The target is a carrier domain-containing protein from Eubacterium sp.

Target sequence: MDKIYDILRRIKDMEYSEETKLFSSGIMDSFDMVMLVNLLMDEYKIKVSPAHINLENFDTPKKINDYLSRRSPLPLNQV

Starting antibody Fv, numbered sequentially along each chain: VH: EVQLQESGTELVKPGASVKISCKASGYTFTGYEIHWVKQRPEQGLEWIGYINMLSGRTKYNEKFKVKATLTADQSSSTAYMQLNSLTSEDSAVYFCKRWPILEVFTYYWGQGTTLTVSS VL: DIELTQSPSSLSASLGGKVTITCKASQDAYIYFGWYQHKPGKGPRLLIHYADRLYPGIPSRFRGSGSGRDYSFSISNLEGGDIATYYCLQLERGPTFGGGTKLEIK

Predicted starting complex, target first:
Amino acid sequence: MDKIYDILRRIKDMEYSEETKLFSSGIMDSFDMVMLVNLLMDEYKIKVSPAHINLENFDTPKKINDYLSRRSPLPLNQV
Amino acid sequence: EVQLQESGTELVKPGASVKISCKASGYTFTGYEIHWVKQRPEQGLEWIGYINMLSGRTKYNEKFKVKATLTADQSSSTAYMQLNSLTSEDSAVYFCKRWPILEVFTYYWGQGTTLTVSS
Amino acid sequence: DIELTQSPSSLSASLGGKVTITCKASQDAYIYFGWYQHKPGKGPRLLIHYADRLYPGIPSRFRGSGSGRDYSFSISNLEGGDIATYYCLQLERGPTFGGGTKLEIK
Repeated sequence: MDKIYDILRRIKDMEYSEETKLFSSGIMDSFDMVMLVNLLMDEYKIKVSPAHINLENFDTPKKINDYLSRRSPLPLNQV
Repeated sequence: EVQLQESGTELVKPGASVKISCKASGYTFTGYEIHWVKQRPEQGLEWIGYINMLSGRTKYNEKFKVKATLTADQSSSTAYMQLNSLTSEDSAVYFCKRWPILEVFTYYWGQGTTLTVSS
Repeated sequence: DIELTQSPSSLSASLGGKVTITCKASQDAYIYFGWYQHKPGKGPRLLIHYADRLYPGIPSRFRGSGSGRDYSFSISNLEGGDIATYYCLQLERGPTFGGGTKLEIK
């Protein structure tokens, strides 16, 4: 969780909680989402499938943490 | 199905201002950014900026910060772009485009508004 | 802002042939890079998104590749319907577009 908050503060410097609505609230825009995914991939050394980029996985810090803790295989045609 | 309807073609004189509208329909509650793009044959496509239809938040391409003002009327689902101090360089086709916040490569485009600035 | 230098500005090729278009970005664009087709009288059509993934419904003869600053787009087995202008697009630091490549087929 601390790593996720550090990444989020780099995008938009504010206080976050586990339940802060990032995108559905309008706090973050589509460019912030692009930056978030790039930073998560770099920091966690993972690939994020475009199909997984949605509100269910990304709209709160808790959802992002839960997504990262689940193994989400990328389509084989990307390797 | 998402639909964007832009206001009609404009012919204006140098120094004037114009306000172009973009009415959105058929969209869900999420992904409320309306983006504006300028098209000229020799210049290609240029991104102007966006407005978030829910919050009113705007962002502008630095080149257009003085030229363009983006506003929205959430109750009518209509976004507006005002272009100020018009010159011949502003003659172009202007597209509004809806980008869902989490589906950034979508292609929900308006039909385009042709602006001609002539003396 | 990330500037995209698209080349060539125009191409001429034969039916059944292959063409390749490139874009160089001034900064890293990661996976938020795409390719559009634009025909007169029609809205832009997304062909490739996330640098190398086909948009649903697009034939596999269209291909994208690249990462970082260097991106390529190719069309194999060229058809008359491929006559169009093609644009690269990046979304990393606000959308910017390449200058376009006008494709003609003999």

The structures and the changes in binding described here are all predicted, and none is measured.

The first variant pairs heavy E33P with light Y30Q, and predicted affinity decreases. Heavy Glu33, in CDR-H1, hydrogen-bonds to both the side chain and backbone of target Ser30, despite lying near the like charge of Asp29. Light Tyr30 rests against target Asn38. Proline cannot make glutamate's bonds, which may matter, but the variant has no reliable pose in which to check either swap.

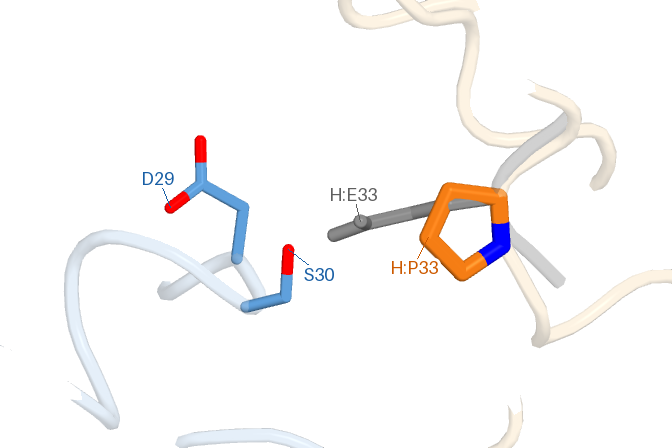
Heavy E33P laid onto the earlier pose beside target Asp29 and Ser30, with the old side chain gray, the new one orange and target residues blue. The close-ups each come from a single predicted structure, whose polar contacts are dashed; a bond that most other predictions lack is treated as absent in the text.

Heavy T30Y and E33N together with light Y32I also give a predicted loss. In the starting design, heavy Thr30 only grazes target Leu55, whereas light Tyr32 lies across the target helix at Val34, Val37 and Asn38. Shortening Glu33 or removing that ring could each be costly. Again the model cannot place the antibody with confidence, so the cause stays open.

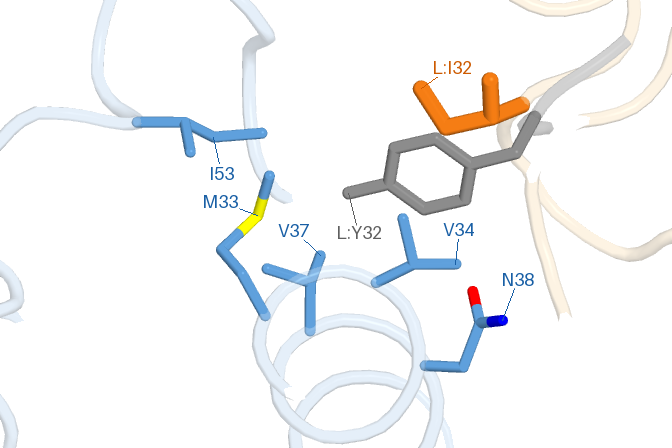
Light Y32I laid onto the earlier pose, with target Met33, Val34, Val37, Asn38 and Ile53.

With heavy W99Q and light Y32W, predicted affinity increases greatly, and this becomes the best design so far. Heavy Trp99, in CDR-H3, has no lasting contact with the target, while glutamine there hydrogen-bonds to Ser30. Light Trp32 covers what tyrosine did, extends to target Met33 and hydrogen-bonds to Asn38. An indole plausibly suits this greasy patch with a polar edge, though the two swaps share the credit. Heavy His35 leaves target Phe31, and light Ile31 leaves Met41.

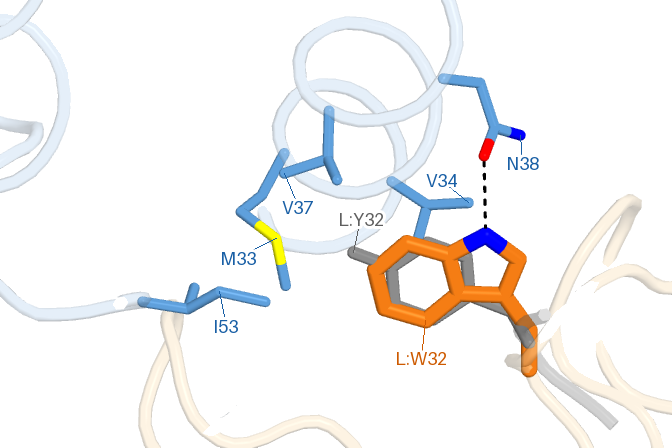
Light Y32W with target Met33, Val34, Val37, Asn38 and Ile53.

The next variant combines heavy Y50K and K59N with light I31V, and predicted affinity is essentially unchanged. In CDR-H2, the salt bridge to target Asp29 passes from Lys59 to the new Lys50, replacing the hydrogen bond from Tyr50, and both new residues touch target Phe31. Moving the charge may simply be an even trade. Light Val31 gives up only a faint contact with target Val48.

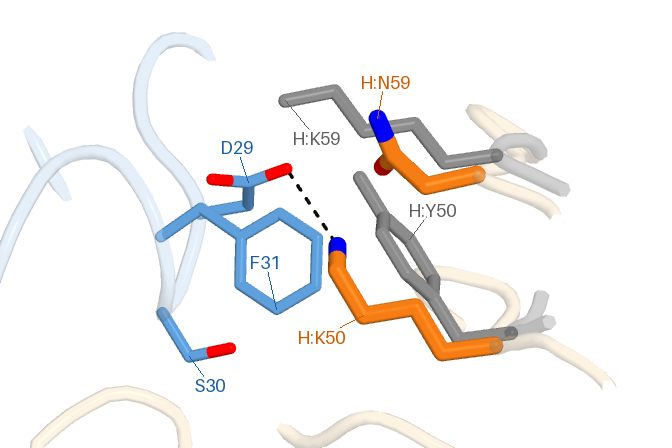
Heavy Y50K and K59N with target Asp29, Ser30 and Phe31.

Heavy Q99N with light R53I brings no clear predicted change. The shorter Asn99 loses the hydrogen bond to target Ser30, while light Ile53, in CDR-L2, sits against target Pro50 as arginine did. So that bond looks dispensable, unless new packing by heavy His35 and light Tyr50 makes up for it.

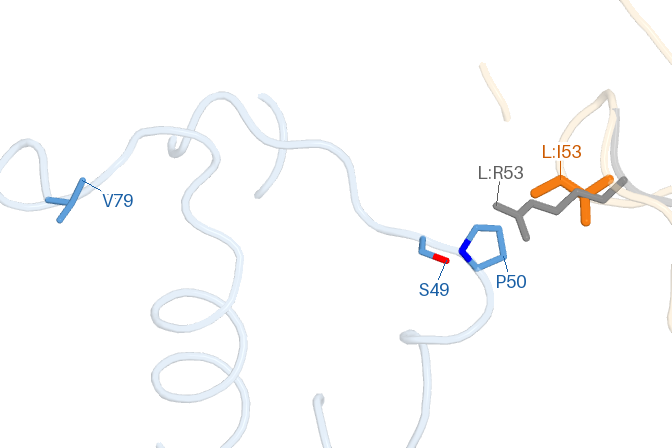
Light R53I with target Ser49, Pro50 and Val79.

Predicted affinity also holds level with heavy Y50E and I101S plus light G94S. Glu50 puts a negative charge beside target Asp29, where tyrosine offered a hydrogen bond, but it packs against Phe31, and heavy Lys59 gains a salt bridge to target Asp32 that may compensate. Heavy Ser101 still reaches target Phe23 and Asp29. Light position 94 merely brushes Phe31 either way.

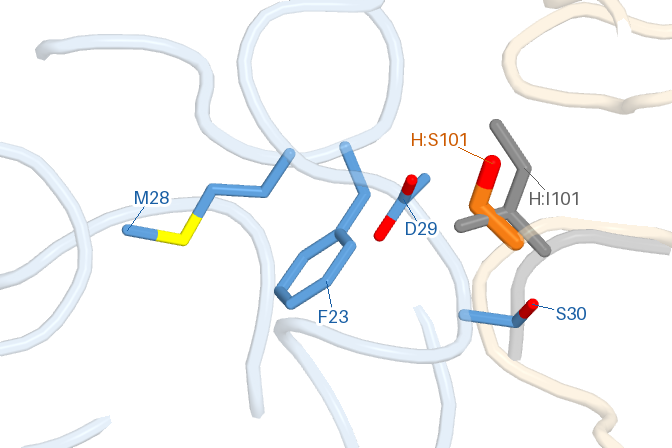
Heavy I101S with target Phe23, Met28, Asp29 and Ser30.

Heavy Q99W, which restores the original residue, and light R53V together produce a predicted loss. The bond to target Ser30 disappears, and light Val53 hardly reaches target Pro50. Since the Asn99 variant lost the same bond without penalty, the likelier causes are tryptophan's bulk at heavy 99 or the thinner cover on Pro50. The best design so far keeps heavy Gln99 and light Arg53.

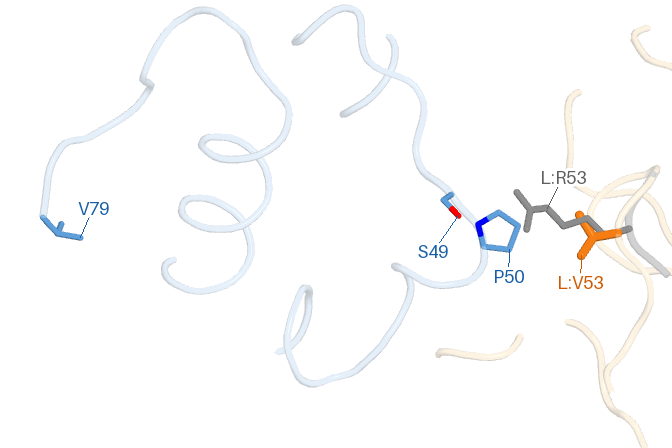
Light R53V with target Ser49, Pro50 and Val79.

Three light-chain swaps, Y30R, L91I and E92D, leave predicted affinity about where it was. Arg30 stays against target Asn38 and adds a salt bridge to Asp42. In CDR-L3, Asp92 preserves glutamate's hydrogen bond to Asn38, and position 91 still just skims target Val34. The added ion pair brings no evident benefit, perhaps because pairing charges also means stripping water from them.

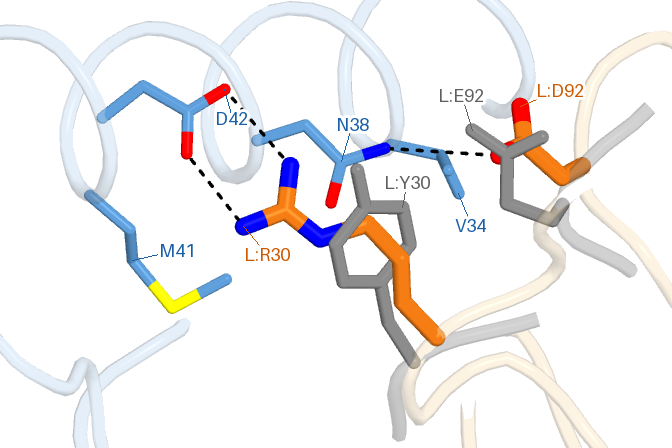
Light Y30R and E92D with target Val34, Asn38, Met41 and Asp42.

For heavy R57K with L102S, the predicted outcome is again neutral. Lys57 loses arginine's salt bridges to target Asp29 and Asp32 and remains near the like charge of Lys12. Leu102 spans target Phe23, Met33, Ile53, Asn54 and Leu55, whereas serine keeps only Leu55. Some neighbors pick up packing, including light Trp32 on target Ile53, but the contacts do not really explain why so much can go.

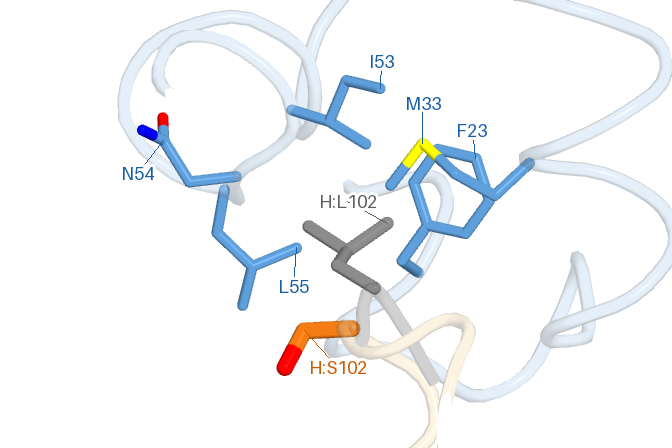
Heavy L102S with target Phe23, Met33, Ile53, Asn54 and Leu55.

Heavy E103Q with light I31Y and L91V yields a predicted gain, and all three swaps enter the best design so far. Heavy Glu103 has no steady partner, but glutamine, whose amide can donate a hydrogen bond, engages the backbone of target Ile53. Light Tyr31 goes well beyond isoleucine's glancing contact, packing against target Met41 and Pro50 and bonding to the backbone of Val48. Light Val91 remains marginal at Val34. The new backbone bonds and ring packing are plausible sources of the gain.

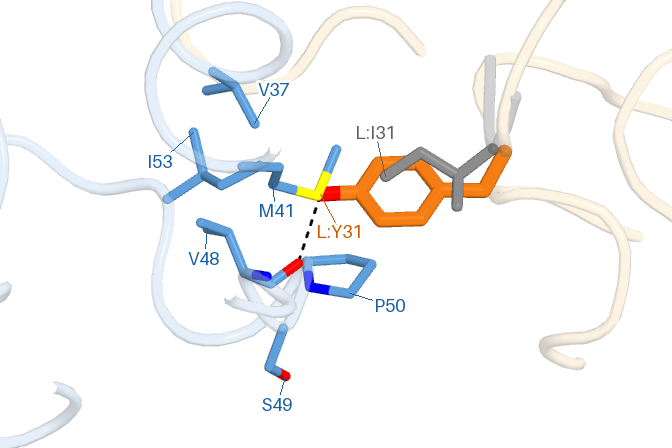
Light I31Y with target Val37, Met41, Val48, Ser49, Pro50 and Ile53.

Light Y31V and G94I then make little predicted difference. Val31 loses all of tyrosine's contacts, and Ile94 is as peripheral to target Phe31 as glycine was. Meanwhile, heavy Gln103 gains a bond to the backbone of target Pro50, and heavy Val104 settles against Met33. Either these compensate, or Tyr31 contributes less than its contacts suggest.

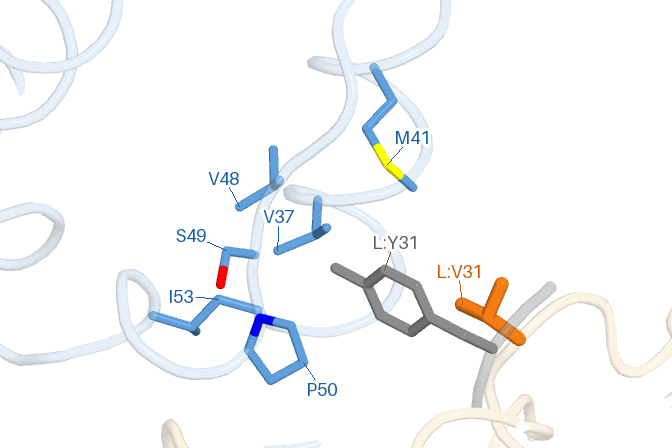
Light Y31V with target Val37, Met41, Val48, Ser49, Pro50 and Ile53.

Combining heavy V104I with light Y31K and P95G causes a large predicted loss. Heavy Ile104 presses on target Ser30 and Met33, which valine only grazes. Light Lys31 makes no lasting contact, and light Arg53 now lies near the like charge of target Lys47. Losing tyrosine alone seems an insufficient explanation, given the valine variant. Unwelcome positive charge, crowding at heavy 104, or a looser CDR-L3 could each contribute, although light Gly95 touches target Phe31 as faintly as proline did.

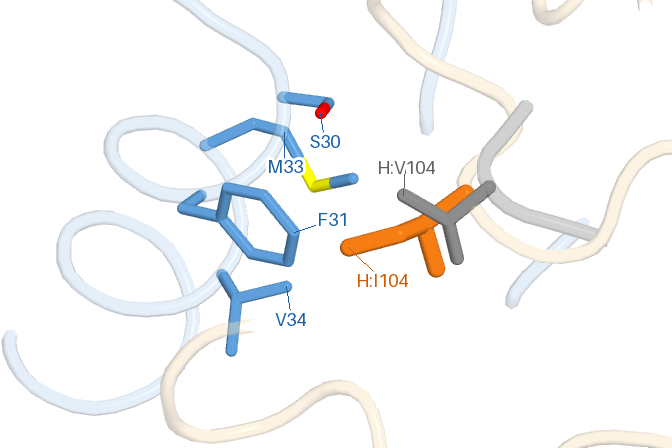
Heavy V104I with target Ser30, Phe31, Met33 and Val34.

Heavy M53P with light E92V scarcely moves predicted affinity. Heavy position 53 has no steady target contact before or after. Light Val92 gives up the hydrogen bond to target Asn38 and only skirts it and Val34, while heavy His35 and Val104 gain packing. The bond from light 92 therefore appears replaceable.

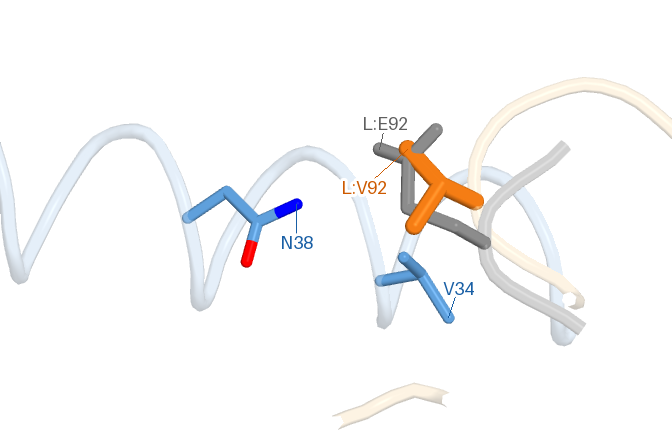
Light E92V with target Val34 and Asn38.

Predicted affinity decreases with heavy L102Y and light Y50R. Heavy Tyr102 holds target Ile53, Asn54 and Leu55 but loses Phe23 and Met33, and light Trp32 also slips off Met33. Light Arg50 still meets target Pro50. The serine variant shed those contacts and more without a predicted loss, so I suspect either an awkward fit for the larger ring or the exchange of an aromatic for a charge beside Pro50.

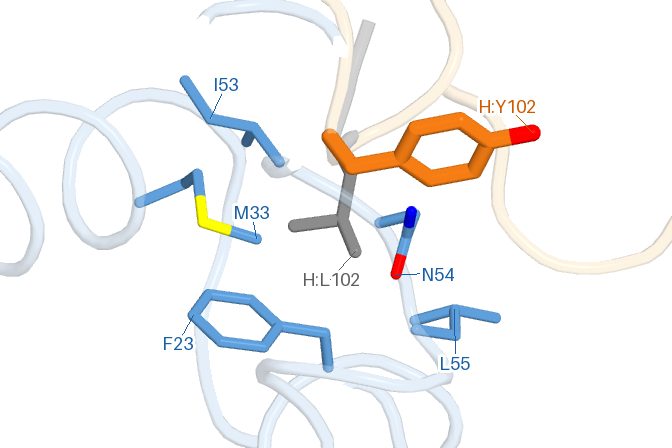
Heavy L102Y with target Phe23, Met33, Ile53, Asn54 and Leu55.

Heavy V104P with T106D gives a predicted gain and becomes the best design so far. Pro104 packs against target Met33, in place of valine's faint contacts with Ser30, Met33 and Val34. Position 106 has no steady target contact with either residue, and light Trp32 loses its packing on Asn38 while keeping the hydrogen bond. Isoleucine at 104 also reached Met33, so that contact is unlikely to be the whole story. Proline may steady CDR-H3, or Asp106 may help indirectly.

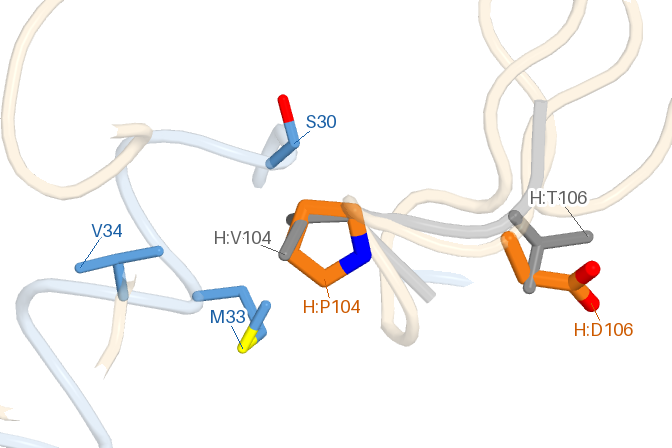
Heavy V104P and T106D with target Ser30, Met33 and Val34.

That variant is the best overall, with a large predicted gain over the start and a confidently modelled interface. It carries heavy W99Q, E103Q, V104P and T106D, and light I31Y, Y32W and L91V.

Final sequence: VH: EVQLQESGTELVKPGASVKISCKASGYTFTGYEIHWVKQRPEQGLEWIGYINMLSGRTKYNEKFKVKATLTADQSSSTAYMQLNSLTSEDSAVYFCKRQPILQPFDYYWGQGTTLTVSS VL: DIELTQSPSSLSASLGGKVTITCKASQDAYYWFGWYQHKPGKGPRLLIHYADRLYPGIPSRFRGSGSGRDYSFSISNLEGGDIATYYCLQVERGPTFGGGTKLEIK

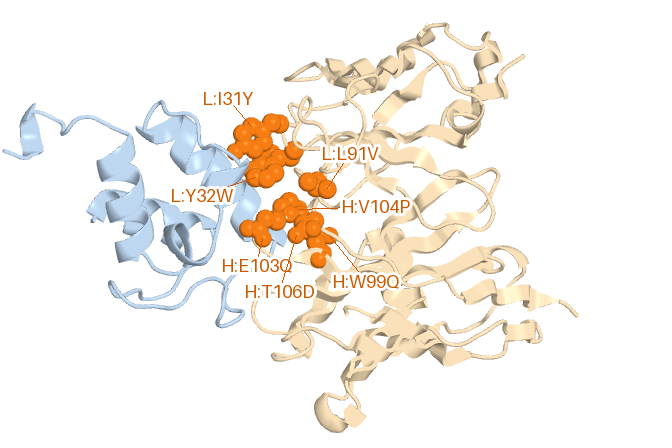
The final complex, with the target pale blue, the antibody pale orange and side chains that differ from the start as orange spheres.

The predictions favor covering the target's Met33, Val34 and Val37 with well-fitted nonpolar side chains: tryptophan at light 32, which also bonds to Asn38, and a compact proline at heavy 104. They favor glutamine at heavy 103 to meet the Ile53 backbone, and glutamine or asparagine at heavy 99. Light Tyr31 fits the Met41, Val48 and Pro50 patch, though it seems optional. Heavy Glu33 on target Ser30 is worth preserving, as are light Tyr50 and a side chain at light 53 large enough to reach Pro50. Heavy 50, 57 and 59 engage the target's acidic Asp29 and Asp32 but tolerate change, and extra salt bridges show no clear predicted benefit.

The swaps to be wary of are replacements of heavy Glu33, bulky rings at heavy 99 or 102, isoleucine at heavy 104 or light 32, positive charge at light 31 or 50, and glycine at light 95. Each appears only alongside other swaps, so these preferences remain inferences from predicted outcomes.